Scientist: How does a helical minibinder grip a surface where exposed hydrophobic side chains lie among acidic ones? This site, on a nucleotidyltransferase domain-containing protein from Cyanophyceae, poses that problem.

The target sequence: MTNSIPYLDYWRKRQQRQQEYHQKLAKAAREKVQEIAELLIAEYPIQKIILFGSLVKGNFHAESDLDLAVAGIPESLYFEALAKVNHISDRPVDLKPLESLDEHFLKKVIATGECIYASDDSDTITGDYHRHQQ

The starting binder: PSAAEEYVNAFEALLRGEIRTEEELAEYYRRHIRSTETKPYDVLIIFLRRLRRRPASEEEKRRWARYFRAYAERLFERVRARQ

The predicted pose of the binder on its target:
Amino acid sequence: MTNSIPYLDYWRKRQQRQQEYHQKLAKAAREKVQEIAELLIAEYPIQKIILFGSLVKGNFHAESDLDLAVAGIPESLYFEALAKVNHISDRPVDLKPLESLDEHFLKKVIATGECIYASDDSDTITGDYHRHQQ
Amino acid sequence: PSAAEEYVNAFEALLRGEIRTEEELAEYYRRHIRSTETKPYDVLIIFLRRLRRRPASEEEKRRWARYFRAYAERLFERVRARQ
């Protein structure tokens, strides 16, 4: 029977594989978020899309939802948009209208979320060709 | 009923005016919904608040019911697939 002398090395490699797995999940989730954003922008007069929750915080895992706050979806079309984005996703999509968030949560989403789209009407253009300002 | 159908029944009760407040929705949930998946409940809250602001036409209600059913069925299809 072989000796398990590298016990500490085993635990280190197991932890590393788990971290790599979570990174792969987050990468795939960000690709799906991009697909969702493109669908929303193509079909609705989107003003802004903010990614928030575990994907932004860096603690994304197998059971995590995709969390988006979106401005510009007409109120009458919200359920249609919710159904469409969930149809194209292999994990639940939490789609929150920015217009319906209470003041405290809205400030938190804006301060800690990642703005992944803003229309020209909602942007300040600064002339910086290397960075999106918002 | 399946978990999806439990939530669809809740949504239809809300559309019929049988659930009018968040307290009434919480009571309905305790009595009728066994699923531990709570994301559809959050959607019911959003919709309840929408209906309290202004009434919806019958066509809007039918459209919303169709989309909510699609949402719920897709959600629980994914839950089943993980088993």

Colleague: It has to cover nonpolar surface without stranding charges away from water. Every structure and outcome here is computed rather than measured. Each step alters the template, meaning the best design so far.

Scientist: The first step combines R50Y, E60S and Y71Q. Binder R50 forms a salt bridge with target E75, E60 grazes target S76, and Y71 rests against target L82 and N86. What happens?

Colleague: Predicted affinity is much lower, and the template stays. No reliable bound arrangement emerges, so contacts cannot tell us which substitution is responsible.

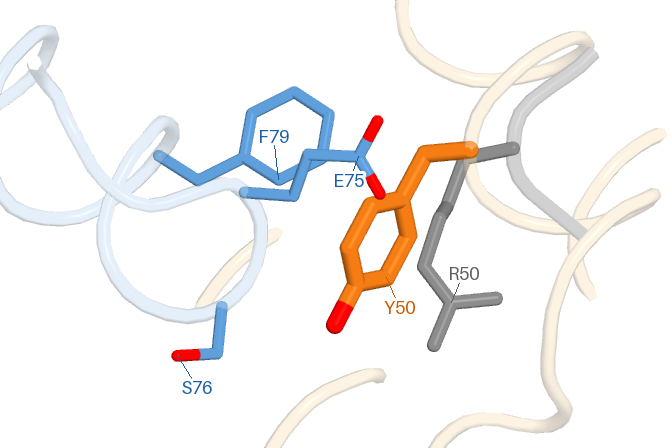
R50Y is shown near target E75, S76 and F79, with the old side chain gray, the new one orange and target residues blue. Here and below, any dashes link polar atoms that lie close in one sampled model; the discussion ignores those that don't recur across predictions.

Scientist: What about R78L, in binder helix 4? The arginine hydrogen-bonds to target N86 and S89 and lies against target D90 and R91.

Colleague: This gives much higher predicted affinity and becomes the template. Leucine gives up the hydrogen bonds but covers target loop residues D90, R91 and P92. A compact nonpolar group probably suits the proline, and removing a positive charge beside target R91 may help.

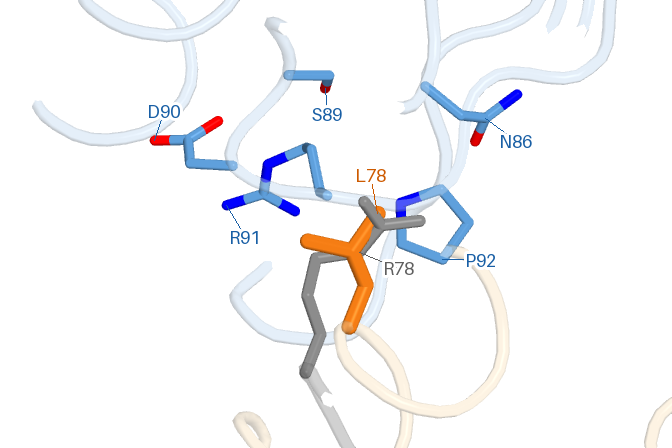
R78L is shown with target N86, S89, D90, R91 and P92.

Scientist: And R80A, on the same helix, where the arginine has no lasting contact with the target?

Colleague: Predicted affinity is essentially unchanged, so R80 stays. Alanine makes no steady contact either, as expected outside the interface.

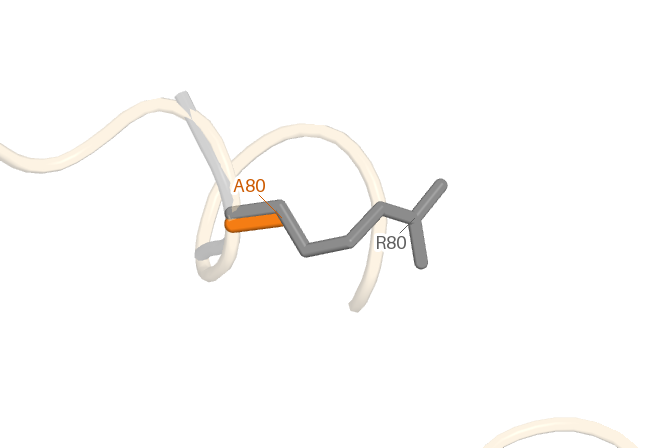
R80A is shown with no target residue near enough to draw.

Scientist: Take K39H, D42Y and R74S together. Binder K39 pairs with target D65, D67 and D94, and D42 with target K96. Binder R74 touches target H87 and hydrogen-bonds to the target backbone at N86 and S89.

Colleague: Predicted affinity is far lower, and none is kept. All three new residues lack steady contacts. Losing so many polar links at once is a plausible cause, though their shares cannot be separated.

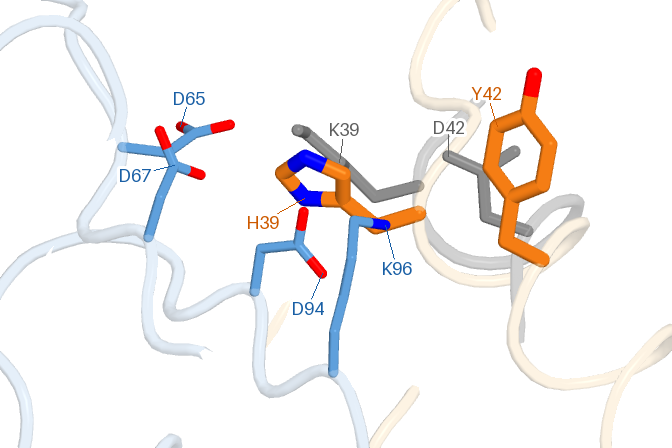
K39H and D42Y appear with target D65, D67, D94 and K96.

Scientist: F11, in binder helix 1, leans on target F79. What does F11Y do?

Colleague: It makes predicted affinity much lower, with no dependable placement of the binder, so F11 remains. The added hydroxyl may be costly to bury in a nonpolar contact.

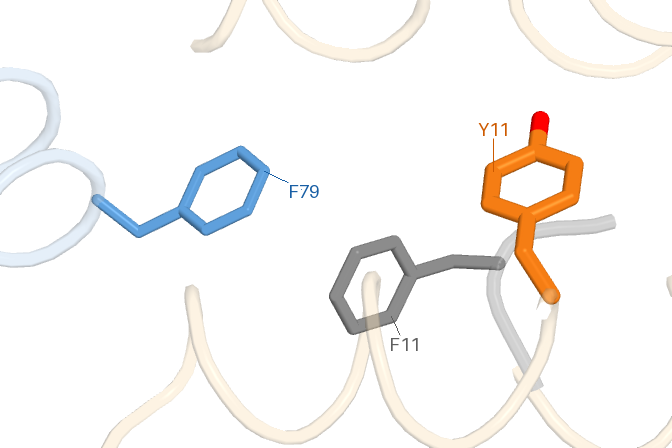
F11Y is shown beside target F79.

Scientist: Suppose R74E comes alone, replacing the arginine that reaches target N86, H87 and S89?

Colleague: Predicted affinity is far lower, and the template holds. Glutamate still touches target N86 and H87 but cannot donate hydrogen bonds to backbone carbonyls. That loss may matter, at least in this template.

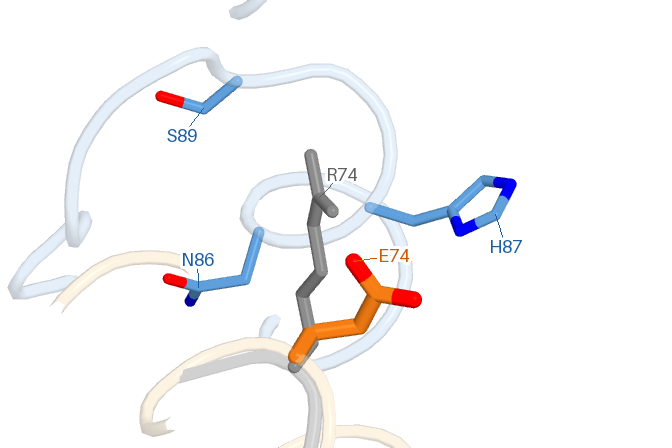
R74E appears with target N86, H87 and S89.

Scientist: Next come F47A, R50I and W64Y. Binder F47 and W64 both touch target F79, W64 also bonds to the backbone of target S76, and R50 pairs with target E75.

Colleague: Predicted affinity is higher, and all three enter the template. A47 still meets target F79, I50 lies against target E75 and Y78, and Y64 covers target S76 and F79 without the hydrogen bond. Binder R49 and R53 gain hydrogen bonds to target S100. Smaller side chains may let the helices settle more snugly, but no single substitution can take the credit.

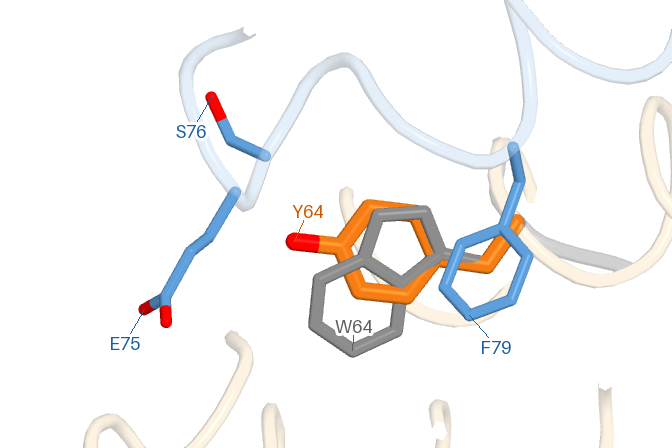
W64Y is shown with target E75, S76 and F79.

Scientist: How about K39H, I50E and R82T? K39 pairs with the target aspartates, and I50 touches target E75 and Y78. R82 contacts target E63, S64 and P92 and forms a salt bridge with target D65.

Colleague: Predicted affinity hardly moves, so the template stands. H39 hydrogen-bonds to target D65, E50 sits by the like-charged target E75, and T82 only skims the target loops. The contacts do not explain why losing those salt bridges is tolerated.

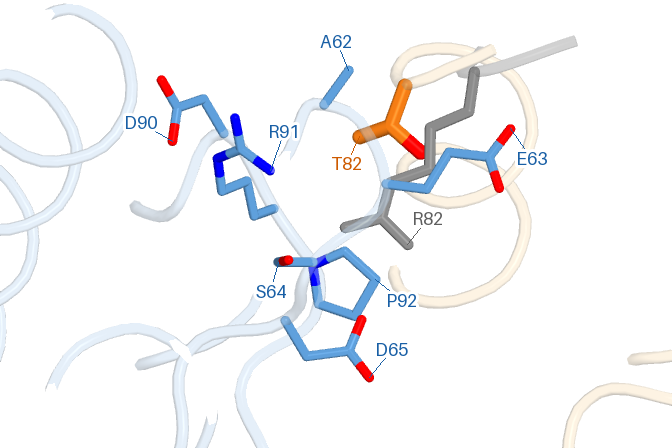
R82T appears with target A62 to D65 and D90 to P92.

Scientist: What follows from I46T, Y67N and R82E? I46 touches target Y78 and P97, Y67 spans target F79, E80 and A83, and R82 has those same loop contacts.

Colleague: There is no clear change in predicted affinity, and nothing carries forward. T46 keeps both neighbours, N67 still touches target F79 and E80 but loses a hydrogen bond to the latter, and E82 brushes target E63 and P92. These positions seem to have some latitude.

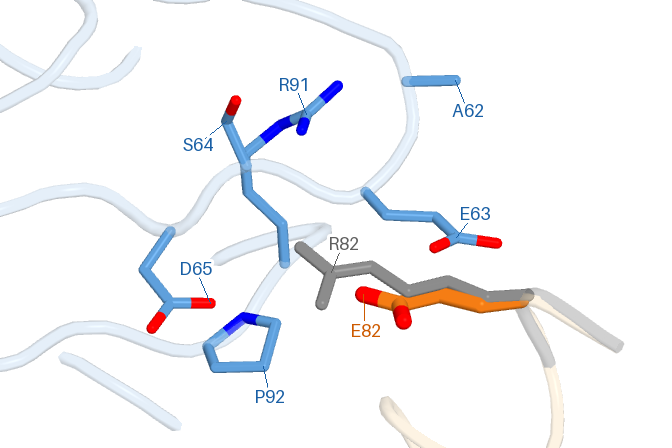
R82E is shown with target A62 to D65, R91 and P92.

Scientist: Consider R49M, I50Q and Y64R. R49 bonds to the backbone of target S100, I50 meets target E75 and Y78, and Y64 meets target S76 and F79.

Colleague: Predicted affinity stays about level, leaving the template as it is. M49 disengages, Q50 retains target E75, and R64 retains target F79. A new salt bridge from binder R63 to target E80 might offset the losses.

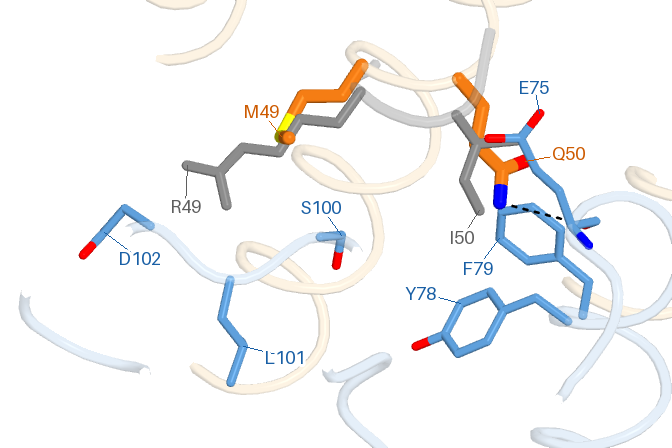
I50Q and R49M appear with target E75, Y78, F79 and S100 to D102.

Scientist: And E60Q, Y71P and L75R? E60 grazes target S76, Y71 lies across target L82, A83 and N86, and L75 touches target P92.

Colleague: Much lower predicted affinity rules this set out, and no trustworthy complex emerges. Proline could disrupt helix 4, and arginine may suit target P92 poorly, but both are inferences from general chemistry.

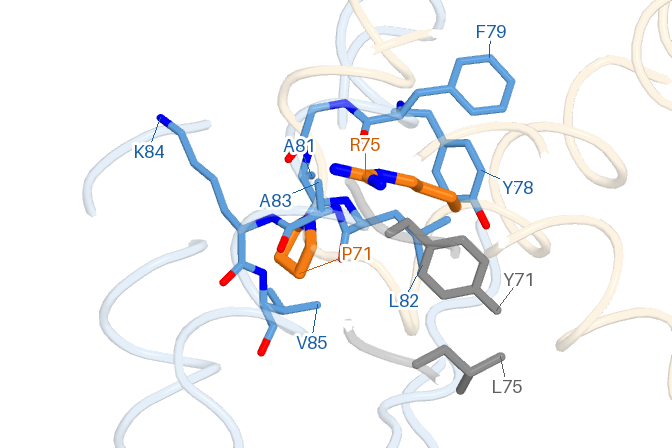
Y71P and L75R are laid onto the template's pose beside target Y78 to V85.

Scientist: What of R53L, A70Q and Y71R? R53 links to target E75 and S100, A70 just reaches target A83, and Y71 covers target L82, A83 and N86.

Colleague: Predicted affinity is far lower, so the template is retained. L53 loses both polar links, and Q70 remains marginal. R71 touches target L82 and hydrogen-bonds to target N86 and V93, while binder V43 loses target F79. The new bonds may not make up for the aromatic ring, though R53L could also contribute.

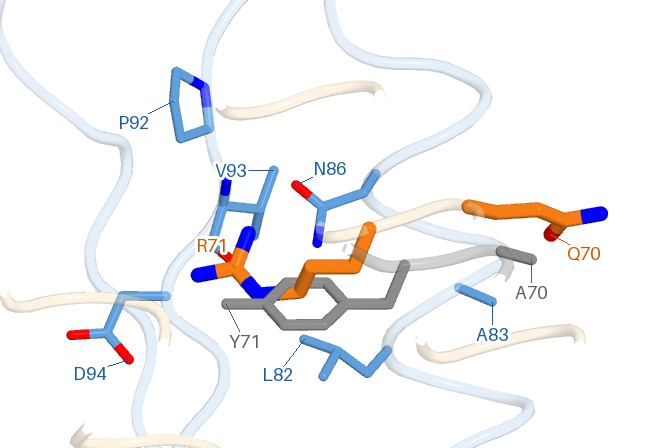
Y71R and A70Q are shown with target L82, A83, N86 and P92 to D94.

Scientist: Now take Y64W, Y67D and L75H. Y64 touches target S76 and F79, Y67 spans target F79, E80 and A83, and L75 meets target P92.

Colleague: Predicted affinity is comparable, and none is adopted. W64 regains the backbone bond to target S76, D67 touches target F79 and E80, and H75 stays on target P92. Largely preserved packing may explain the tolerance.

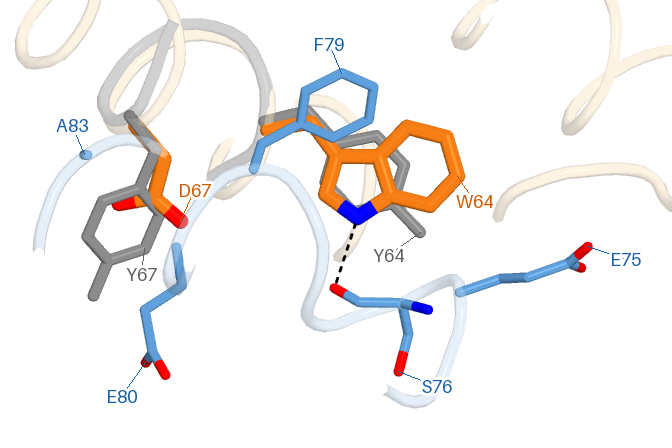
Y67D and Y64W appear with target E75, S76, F79, E80 and A83.

Scientist: How do F11Y, A70Q and R82A fare? F11 rests on target F79, A70 grazes target A83, and R82 engages target E63 to D65 and P92.

Colleague: Predicted affinity is lower, so they are set aside. Y11 still touches target F79, Q70 hydrogen-bonds to target E75 and S76, and A82 has no steady partner. Those new neighbours for Q70 suggest the binder has shifted. F11Y is a suspect, given its effect alone.

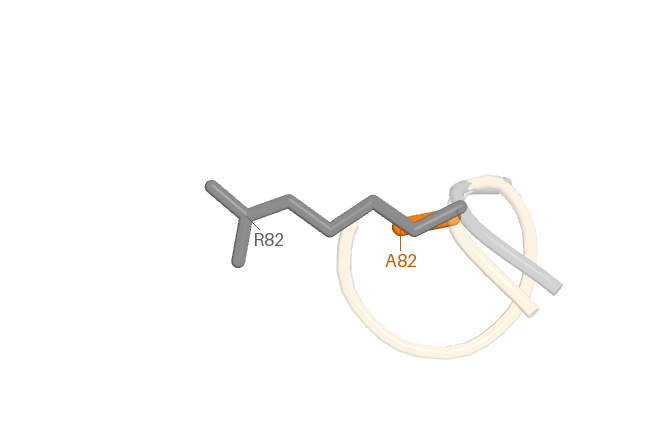
R82A is shown with the old binder laid onto the new pose and no target residue near enough to draw.

Scientist: R54, in a binder loop, only brushes target E75. What about R54V?

Colleague: Predicted affinity is much the same, and R54 stays. Valine settles against target E75, apparently too peripheral a contact to matter.

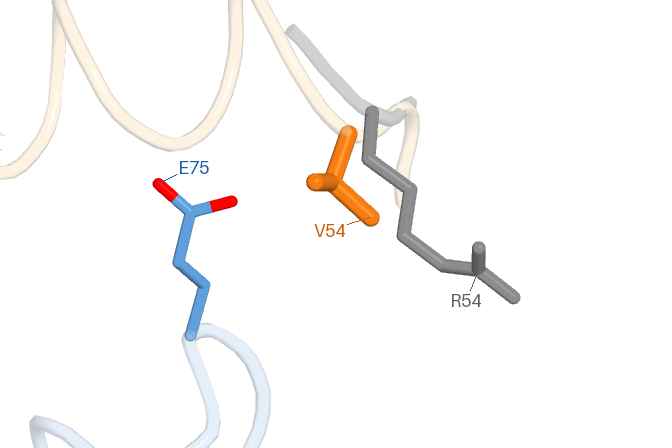
R54V is shown beside target E75.

Scientist: And A26R, Y64W and R74E? A26, in helix 2, has no steady target contact, Y64 touches target S76 and F79, and R74 reaches target N86, H87 and S89.

Colleague: Predicted affinity is about unchanged, and the template stays. R26 finds no partner, W64 bonds to the backbone of target S76, and E74 hydrogen-bonds to target H87. That bond might compensate, but the template and accompanying substitutions also differ from the earlier R74E step, so the cost seems to depend on context.

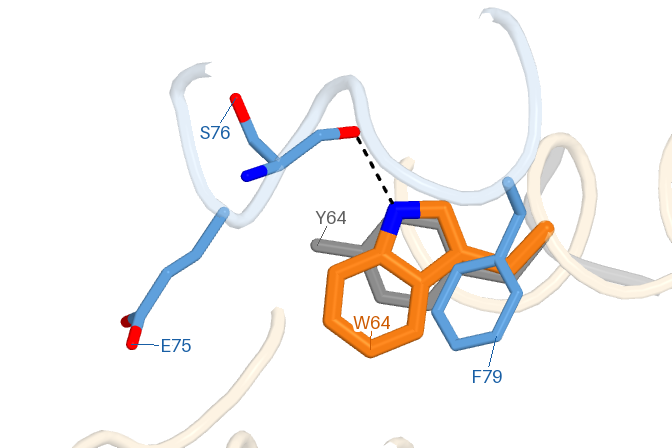
Y64W appears with target E75, S76 and F79.

Scientist: Which design ranks highest overall?

Colleague: The one carrying F47A, R50I, W64Y and R78L, with predicted affinity much higher than the start and a confidently modelled interface.

Its sequence: PSAAEEYVNAFEALLRGEIRTEEELAEYYRRHIRSTETKPYDVLIIALRILRRRPASEEEKRRYARYFRAYAERLFELVRARQ

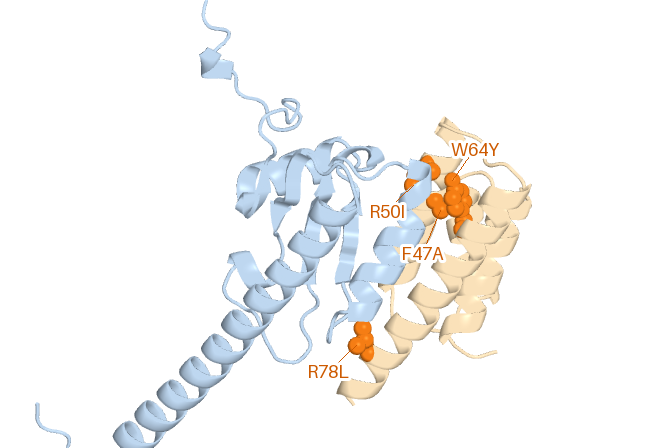
The whole complex shows the target in pale blue and the binder in pale orange, with side chains that differ from the start as orange spheres.

Scientist: So what does this target want from a binder?

Colleague: The predictions favor nonpolar cover in two places. One is the target loop around P92, where leucine at binder position 78 is the clearest gain over arginine. The other is the target helix bearing Y78, F79 and L82, met by binder F11, V43 and Y71, with A47, I50 and Y64 favored as a group.

Around these, binder K39 and D42 meet opposite charges, R53 pairs with target E75, and R74 donates backbone hydrogen bonds. Binder positions 50, 64, 67 and 82 accept varied side chains. The predictions argue against a hydroxyl at position 11, against stripping the polar links at 39, 42 and 74 together, and in some contexts against an acid at 74. They also favor keeping Y71, although its replacements all come with other substitutions.